# Antibody substitutions against a polyketide cyclase

The target is a polyketide cyclase from Eubacteriales.

Target sequence: MAEIICTMEERFPAPVETVWNLVTDLDHWQWRSDLKGLTITGPDTFTEHGRDGFSTRFTITCRKANALWEFTLENENLTGTWRGEFRAVEDGTRVTFTERIQPRKWWMRLFARRYLQSQQRRYFEDLQRTLVNRAP

Starting antibody Fv, numbered sequentially along each chain: VH: EVQLVESGGGLVQPGGSLRLSCAASGFTFDDYFLHWVRQAPGKGLEWVAYILNSENNKYYADSVKGRFTISADTSKNTAYLQMNSLRAEDTAVYYCARDSVIIGPGYGFEMTILYWGQGTLVTVSS VL: DIQMTQSPSSLSASVGDRVTITCRASQSIRDDLAWYQQKPGKAPKLLIYSADKLQSGVPSRFSGSRSGTDFTLTISSLQPEDFATYYCQQDDTPSYTFGQGTKVEIK

The two are predicted to dock like this:
């Protein structure tokens, strides 16, 4: 099956360390509006519990502080990879998300790209709101 | 409001043909699977066919394959079931139904029939 | 085609009783199972999707569960309006087959 790939990039008005620490803090996930829970299952593994009732298993495959965070993801509907790139810029941080998924059923492919775009936009909106609410 | 209205049922002889229509409103027609499900008098539900948009994503139950054709006219928001070579066992109330392809925020992908029309009766009798 | 074997074909119960209906798939369908309620002369109504998820507007006395290829619909405290026929349907792989139905009658 061919992959569905979605890349989204956004600029955030905060230092790269601040953005990185917020994004990678698995103990304080509640800023995410798409989740009802998150369970750390091992040193490189965690499970996200979506508010839709589906749980997704993540395995961290690369971690370079303030620069790169990658993992694989898997649930009943799909497998995939996620790559988060963080770069300091003059007035903040540029974050680039790339998701690559392989849906398990053919019909899911018809909706997958729109889903990923919506998911990434929601993530970035949550992150912007959280960074603004912490700014003086 | 999602609405599905079936029409075109009636009495037909074995070997005959009949065309059912399902007029849809209240949603973006091309975004959802439309299904035909039938129920013989006093019997259970039997899935018949689905279509997504006008041309390329169709599937038929083995019991009707080769005799029934599902189609759609997206300009009229209407799906059709052309029934040929009808048999007594095709006698049923035919429901048009729309799925709830719901894409949840936690990688949830579902295709479950949610909305049903009122049904139209097809009687195949000599 | 995936066969869905539903049991019992009928049952009688009193208001307030716990009612359990089962459905077995002939092969793995993951969690791709729905439960419907149908009253005489009416179209079916979705109760449970994805094996255990309650559809919006459906009373919480309805619940679903899965063990392997065995699926269960439970009504925790039967109400007079629950007198109906219940169907399971697999929505994993076309044809999207239904179980044969379970008629629930009130004693």
């Amino acid at each position: 099956m061919a992959e569905i790939i979605c890349t989204m990039e956004e600029r955030f008005p905060a230092p790269v360390e601040t953005v990185w620490n917020l994004v990678t803090d698995l103990d304080h996930w509640q800023w995410r509006s798409d989740l009802k829970g998150l369970t750390i299952t091992g040193p490189d593994t965690f499970t996200e519990h979506g508010r839709d009732g589906f749980s997704t298993r993540f395995t961290i495959t690369c971690r370079k502080a303030n620069a790169l965070w990658e993992f694989t993801l898997e649930n009943e509907n799909l497998t995939g990879t996620w790559r988060g790139e963080f770069r300091a810029v003059e007035d903040g941080t540029r974050v680039t998300f790339t998701e690559r998924i392989q849906p398990r059923k053919w019909w899911m492919r018809l909706f997958a790209r729109r889903y990923l775009q919506s998911q990434q936009r929601r993530y970035f909106e949550d992150l912007q709101r959280t960074l603004v609410n912490r700014a003086p | 409001e999602v609405q599905l209205v079936e029409s075109g049922g009636g009495l037909v002889q074995p070997g005959g043909s009949l065309r059912l229509s399902c007029a849809a409103s209240g949603f973006t027609f091309d975004d959802y699977f439309l299904h035909w499900v039938r129920q013989a008098p006093g019997k259970g539900l039997e899935w018949v066919a689905y279509i997504l948009n006008s041309e390329n994503n169709k599937y038929y139950a083995d019991s009707v394959k080769g005799r029934f054709t599902i189609s759609a006219d997206t300009s009229k928001n209407t799906a059709y079931l052309q029934m040929n070579s009808l048999r007594a066992e095709d006698t049923a109330v035919y429901y048009c139904a729309r799925d709830s392809v719901i894409i949840g925020p936690g990688y949830g992908f579902e295709m479950t029939i949610l909305y049903w029309g009122q049904g139209t009766l097809v009687t195949v009798s000599s | 085609d995936i066969q869905m074997t539903q049991s019992p074909s009928s049952l009688s119960a009193s208001v307030g009783d716990r009612v359990t209906i089962t459905c077995r798939a002939s092969q793995s369908i993951r969690d791709d199972l729905a439960w419907y309620q149908q009253k005489p002369g009416k179209a079916p109504k979705l109760l449970i999707y994805s094996a255990d998820k309650l559809q919006s507007g459906v009373p919480s006395r309805f619940s679903g569960s899965r063990s392997g290829t065995d699926f269960t619909l439970t009504i925790s405290s039967l109400q007079p309006e629950d007198f109906a026929t219940y169907y399971c349907q697999q929505d994993d792989t076309p044809s999207y087959t239904f179980g044969q139905g379970t008629k629930v009658e009130i004693k």

All structures and outcomes here are computed predictions, and none has been tested in the laboratory.

## Heavy-chain M111P

Heavy-chain M111P is predicted to be very harmful. In the starting sequence, this CDR-H3 methionine rests against target W107, but the candidate yields no reliable model of the complex. Proline shortens the side chain and restricts the backbone, so it may both forfeit that contact and distort the loop.

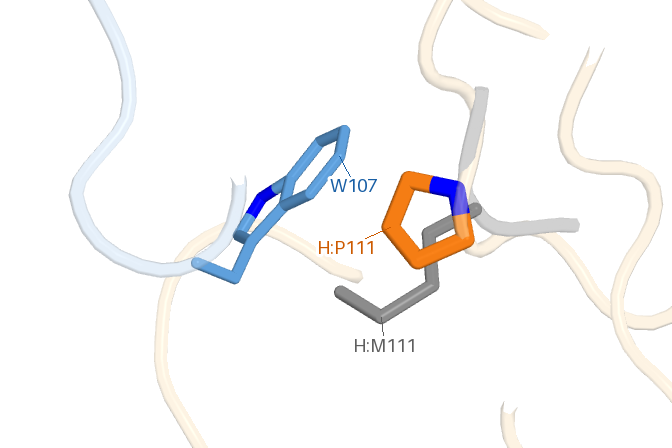
Heavy-chain M111P beside target W107, with the old side chain in gray, the new one in orange and the target in blue. In every panel, a dashed line is a polar contact in that particular model; the text counts only contacts that most of the models share.

## Light-chain D31N

Light-chain D31N, in CDR-L1, is predicted to be helpful. The aspartate sits near target E76, pairing two negative charges, while the asparagine only grazes it. Relief of that repulsion probably explains the gain, which comes even though light-chain K53 loses contact with target G53. This candidate becomes the parent sequence.

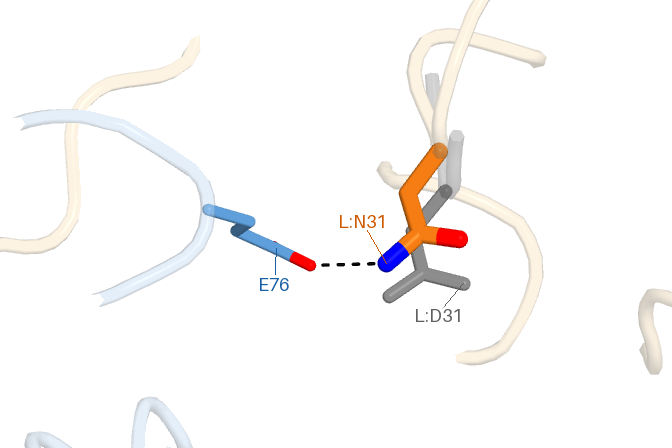
Light-chain D31N near target E76.

## Heavy-chain F109M and light-chain K53T

Together, heavy-chain F109M and light-chain K53T are predicted to be severely harmful. In the parent sequence, the CDR-H3 phenylalanine nestles among target N77, L78, W107, M108, A112 and Y115, and the CDR-L2 lysine lies against target F54. The candidate cannot be placed with confidence. Methionine may fill that largely hydrophobic site less well than a flat ring, but either substitution could be responsible.

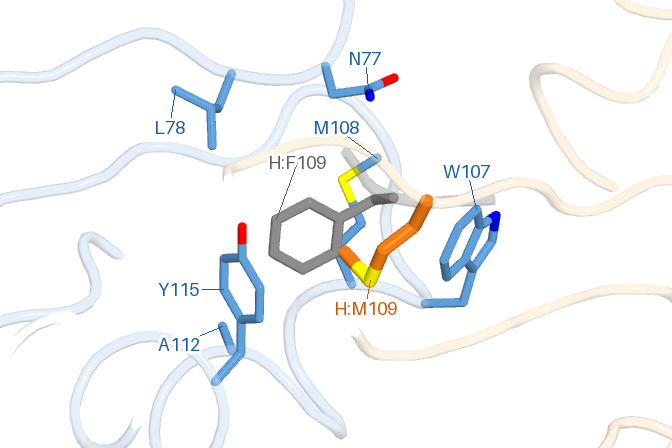
Heavy-chain F109M among target N77, L78, W107, M108, A112 and Y115.

## Heavy-chain P105F and light-chain D91S

The pairing of heavy-chain P105F with light-chain D91S is predicted to be harmful. The CDR-H3 proline touches target D34 and D52, and its backbone hydrogen-bonds to target Y115. Phenylalanine touches target D34 and R122, and the backbone bonds to target D52 instead. In CDR-L3, a glancing contact moves from target K105 to W107.

Heavy-chain D31 gains a salt bridge to target R114, but heavy-chain Y107 loses its hydrogen bond to target Q119. A shifted CDR-H3 may be the cost, though the substitutions are not separated.

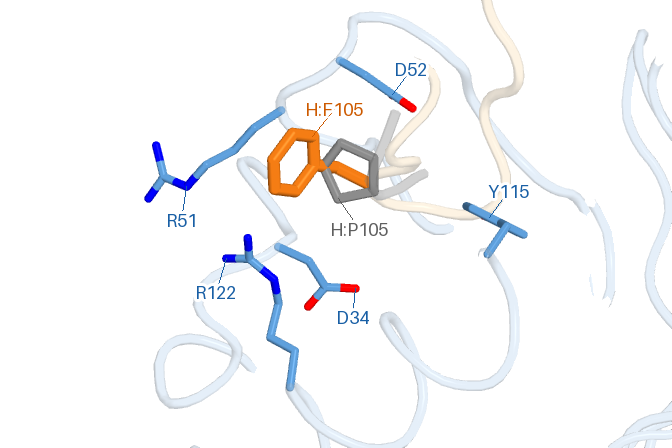
Heavy-chain P105F with target D34, R51, D52, Y115 and R122.

## Heavy-chain G104W and light-chain N31Y

A strongly harmful effect is predicted for heavy-chain G104W with light-chain N31Y. The CDR-H3 glycine only brushes target D52 and Y115, as the asparagine does target E76, yet the candidate has no dependable bound structure. The loop may need glycine's flexibility, or either large ring may lack room.

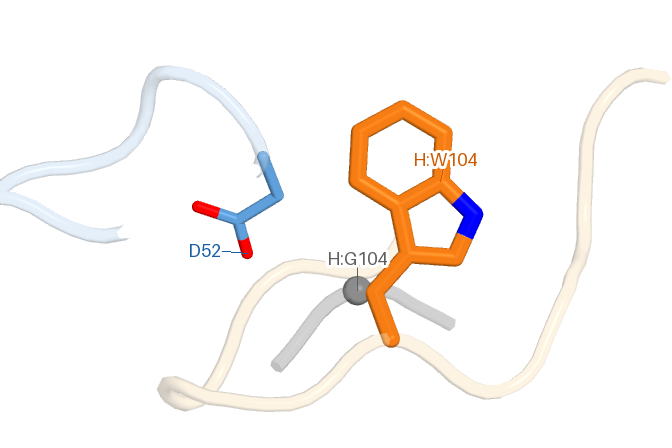
Heavy-chain G104W near target D52.

## Heavy-chain P105R

On its own, heavy-chain P105R is predicted to be very harmful. Arginine might seem a natural partner for target D34 and D52, which the proline touches, but no convincing complex emerges. Proline's compact, rigid ring may matter more here than charge pairing.

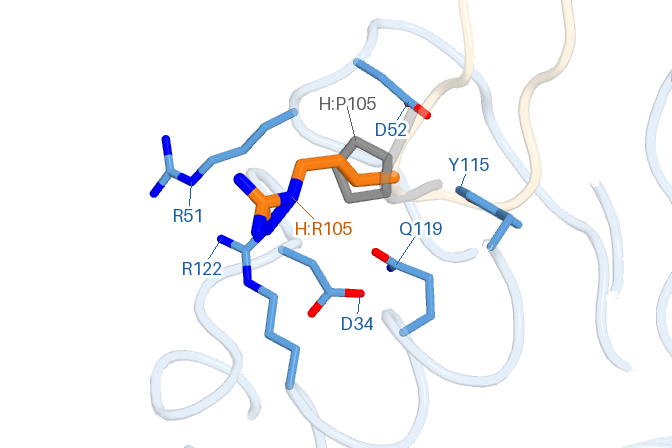
Heavy-chain P105R with target D34, R51, D52, Y115, Q119 and R122.

## Heavy-chain N57G and light-chain S50G

Heavy-chain N57G and light-chain S50G are predicted to be harmless, with no clear gain. In CDR-H2, contact with target W106 fades to a graze, and in CDR-L2 a faint contact with target F54 disappears. Heavy-chain F109 also leaves target L78. These contacts appear dispensable, and the parent sequence stays unchanged.

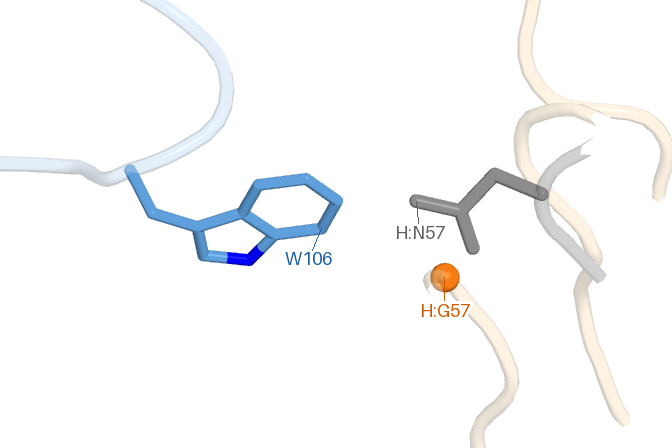
Heavy-chain N57G beside target W106.

## Heavy-chain E55L

The prediction for heavy-chain E55L is that it is helpful. Both the old and new CDR-H2 side chains lie against target L110, so the partner is unchanged. Leucine plausibly suits this hydrophobic helix residue better than a carboxylate, which prefers water. The substitution joins the parent sequence.

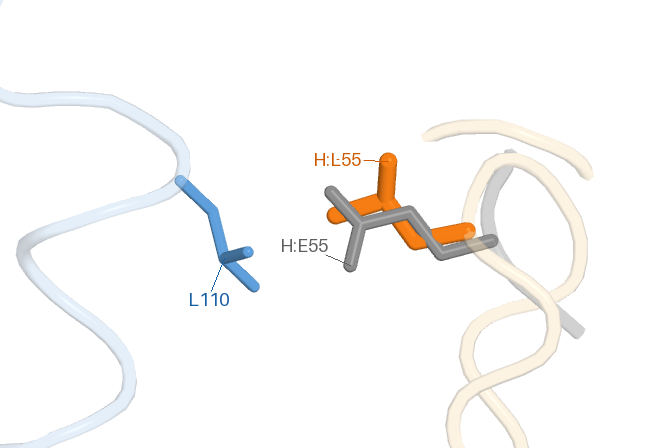
Heavy-chain E55L against target L110.

## Heavy-chain F29V and M111L

Combining heavy-chain F29V and M111L is predicted to be harmful. Neither CDR-H1 residue makes lasting contact with the target, and leucine keeps the methionine's contact with target W107. Elsewhere, heavy-chain Y50 and L52 lose target W106 and L110, respectively, while light-chain D92 gains a salt bridge to target K105. Either substitution might disturb neighbouring loops indirectly.

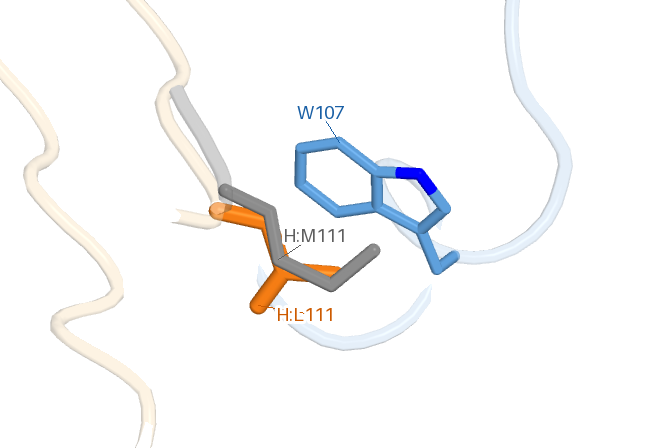
Heavy-chain M111L beside target W107.

## Heavy-chain G106N

Heavy-chain G106N, in CDR-H3, is predicted to be neutral. Asparagine keeps the glycine's backbone hydrogen bond to target D52, adds hydrogen bonds to target E48 and T56, and touches target G50. These additions may only repay the cost of shedding water from polar groups. The parent sequence keeps glycine.

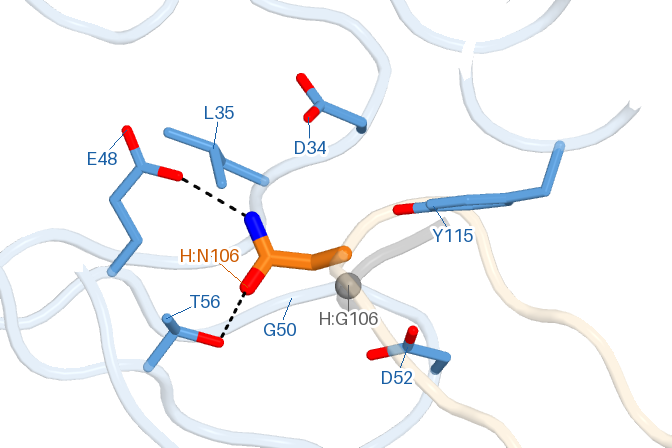
Heavy-chain G106N with target D34, L35, E48, G50, D52, T56 and Y115.

## Heavy-chain P105D with light-chain R30Y and D92Y

As a set, heavy-chain P105D, light-chain R30Y and light-chain D92Y are predicted to be harmful. The new aspartate forms a salt bridge with target R122, but its backbone bonds to target D52 and Q119 in place of Y115. In CDR-L1, tyrosine touches target R104 as arginine does. In CDR-L3, tyrosine skims target R104 and W106, where aspartate has no stable contact. This candidate alone cannot assign blame.

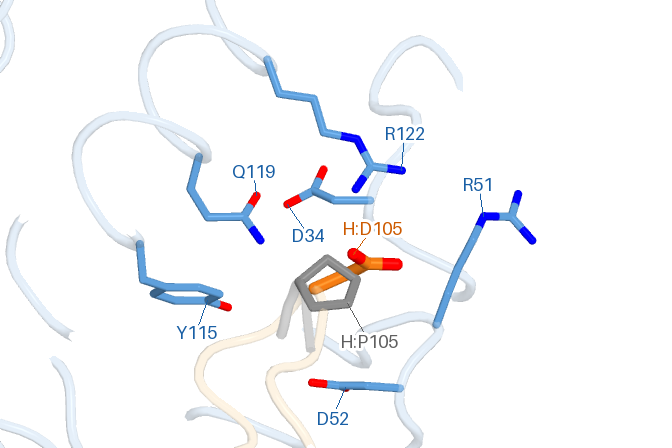
Heavy-chain P105D with target D34, R51, D52, Y115, Q119 and R122.

## Heavy-chain P105D

Without the light-chain tyrosines, heavy-chain P105D is still predicted to be harmful, so it could account for the previous result. The salt bridge to target R122 forms again, but the backbone bond to target Y115 is lost, and heavy-chain Y107 no longer packs against target E99. Losing proline probably loosens the loop, and the carboxylate also sits beside acidic target D34.

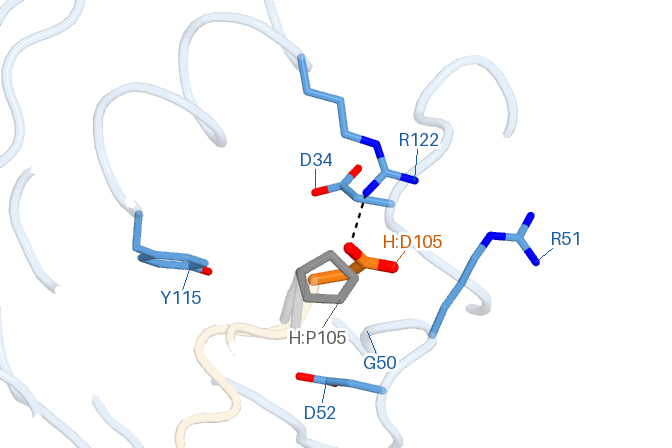
Heavy-chain P105D with target D34, G50, R51, D52, Y115 and R122.

## Heavy-chain L55K and G106N with light-chain D92Y

Heavy-chain L55K, heavy-chain G106N and light-chain D92Y are jointly predicted to be very helpful. Lysine keeps the contact with target L110, plausibly through its hydrocarbon stem. Asparagine retains the backbone bond to target D52, touches target G50, and hydrogen-bonds to target D34 and E48. Tyrosine lightly meets target W106.

Heavy-chain F33 and L52 also gain contact with target F111, although heavy-chain V101 loses it and light-chain D32 loses its salt bridge to target K105. Since G106N is neutral alone, the gain presumably needs at least one of the others. All three enter the parent sequence.

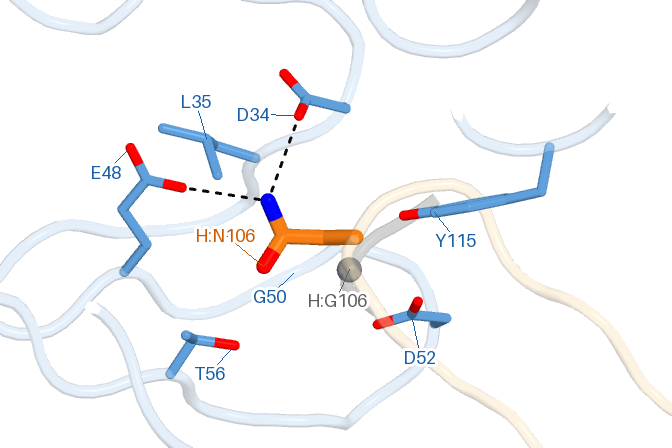
Heavy-chain G106N with target D34, L35, E48, G50, D52, T56 and Y115.

## Heavy-chain P105D in the updated parent sequence

In this background too, heavy-chain P105D is predicted to be harmful. Aspartate reaches target R122 but lies close to the like charge of target D52. The backbone bond to target Y115 goes, as do those from heavy-chain N106 and G108 to target D52. A salt bridge seems poor compensation for an unsettled loop.

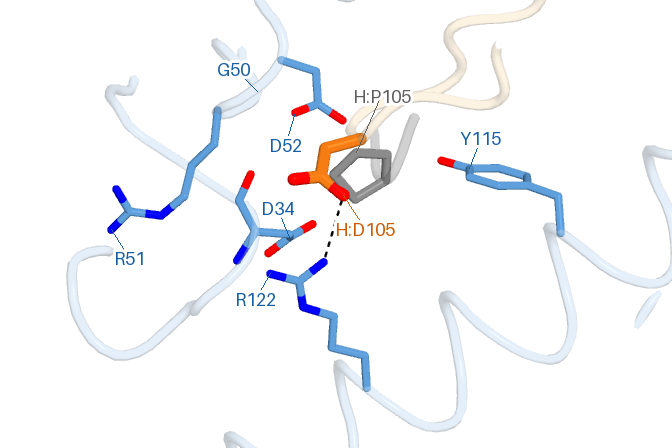
Heavy-chain P105D with target D34, G50, R51, D52, Y115 and R122.

## Heavy-chain L52I with light-chain P94F and Y96F

A harmful outcome is predicted for heavy-chain L52I with light-chain P94F and Y96F. In CDR-H2, leucine touches target L110 and F111, whereas isoleucine reaches only L110. Both CDR-L3 positions stay against target W106. Light-chain K53 loses a salt bridge to target E76, while light-chain D32 regains one to target K105. Poorer hydrophobic fit may contribute, but no single cause is established.

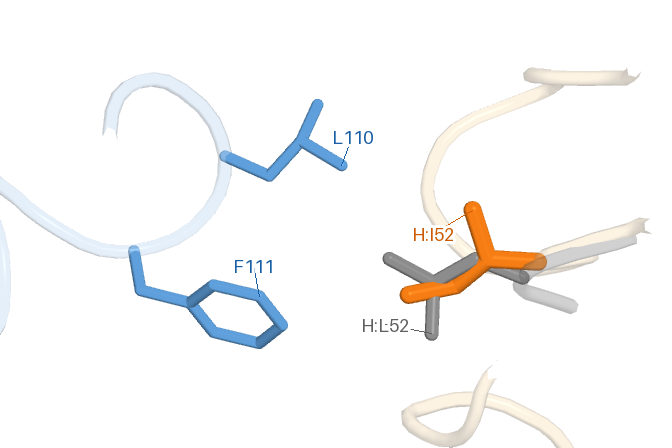
Heavy-chain L52I beside target L110 and F111.

## Heavy-chain N106S and light-chain R30Y

Heavy-chain N106S together with light-chain R30Y is predicted to be helpful. Serine gives up the side-chain bonds to target D34 and E48 but keeps the backbone bond to target D52. Tyrosine still lies against target R104, without arginine's opposing positive charge, and light-chain N31 gains a hydrogen bond to that target residue. Heavy-chain P105 and M111 also reach target R122 and W106, respectively. Charge relief is a plausible but unisolated cause. Both substitutions are carried forward.

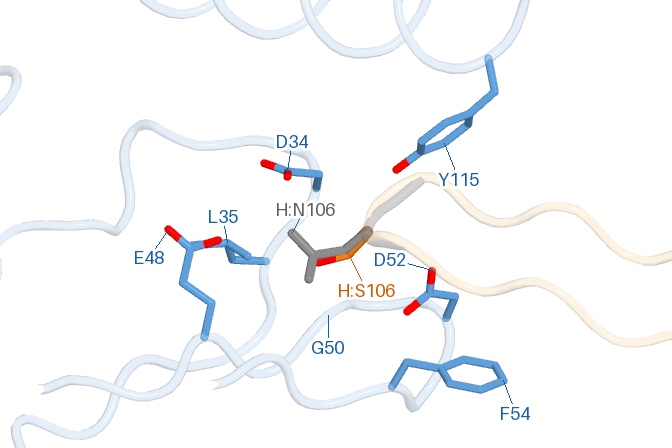
Heavy-chain N106S with target D34, L35, E48, G50, D52, F54 and Y115.

## Heavy-chain F33Y and Y107N

Made together, heavy-chain F33Y and Y107N are predicted to be severely harmful. The CDR-H1 phenylalanine contacts target W106, W107, L110 and F111. The CDR-H3 tyrosine packs against target T56, L73, L78 and Y115, and hydrogen-bonds to target E99 and Q119. No trustworthy complex is obtained for the candidate. Asparagine probably cannot fill the tyrosine's pocket, though the added hydroxyl at heavy-chain position 33 may also fit poorly.

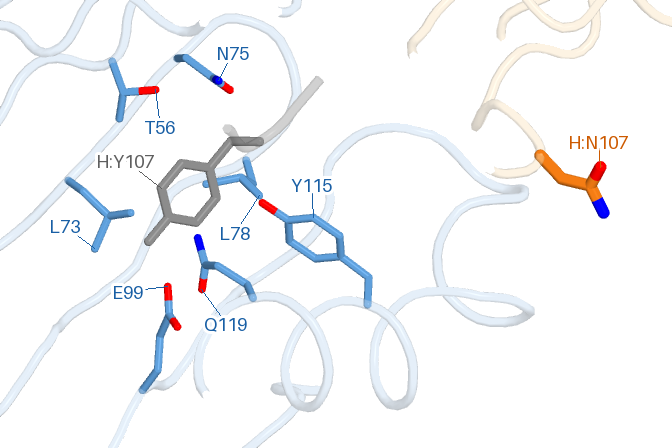
Heavy-chain Y107N laid onto the parent's pose, with target T56, L73, N75, L78, E99, Y115 and Q119.

## The resulting design

The best design carries heavy-chain E55K and G106S and light-chain R30Y, D31N and D92Y. It is predicted to be a large improvement on the start, with a confidently modelled interface.

Final sequence: VH: EVQLVESGGGLVQPGGSLRLSCAASGFTFDDYFLHWVRQAPGKGLEWVAYILNSKNNKYYADSVKGRFTISADTSKNTAYLQMNSLRAEDTAVYYCARDSVIIGPSYGFEMTILYWGQGTLVTVSS VL: DIQMTQSPSSLSASVGDRVTITCRASQSIYNDLAWYQQKPGKAPKLLIYSADKLQSGVPSRFSGSRSGTDFTLTISSLQPEDFATYYCQQDYTPSYTFGQGTKVEIK

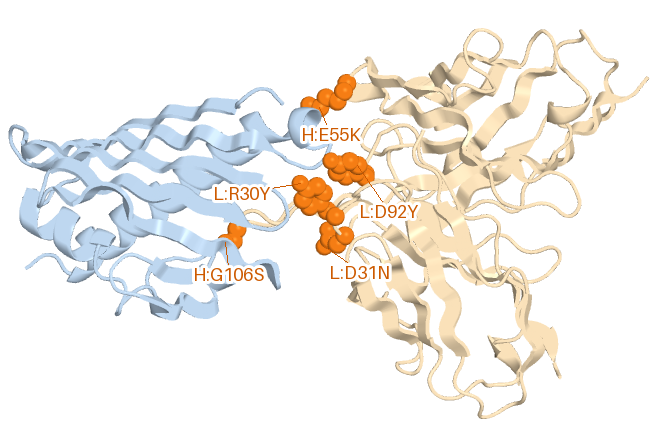
The final complex, with the target in pale blue, the antibody in pale orange and side chains that differ from the start as orange spheres.

## What this target wants

The predictions favor an interface centred on CDR-H3. Heavy-chain Y107 offers a ring to target L73, L78 and Y115 and hydrogen bonds to target E99 and Q119, while heavy-chain F109 packs against target W107, M108 and Y115. Both aromatics look worth keeping, although neither is changed alone. Proline is preferred at heavy-chain position 105 over every alternative tried. Glycine, asparagine and serine all fit at heavy-chain position 106, where the backbone bond to target D52 is the common feature.

Target W106, W107, L110 and F111 favor nonpolar cover, supplied by heavy-chain F33, Y50, L52, I103 and M111 and light-chain P94 and Y96. Beside target L110, heavy-chain position 55 fares better with leucine than glutamate, and accommodates lysine. Near target E76 and R104, the predictions favor uncharged side chains, as in light-chain N31 and, less certainly, Y30.

They argue against like charges at these CDR-L1 positions, proline at heavy-chain position 111, and giving up the rigidity of heavy-chain P105 for an extra salt bridge.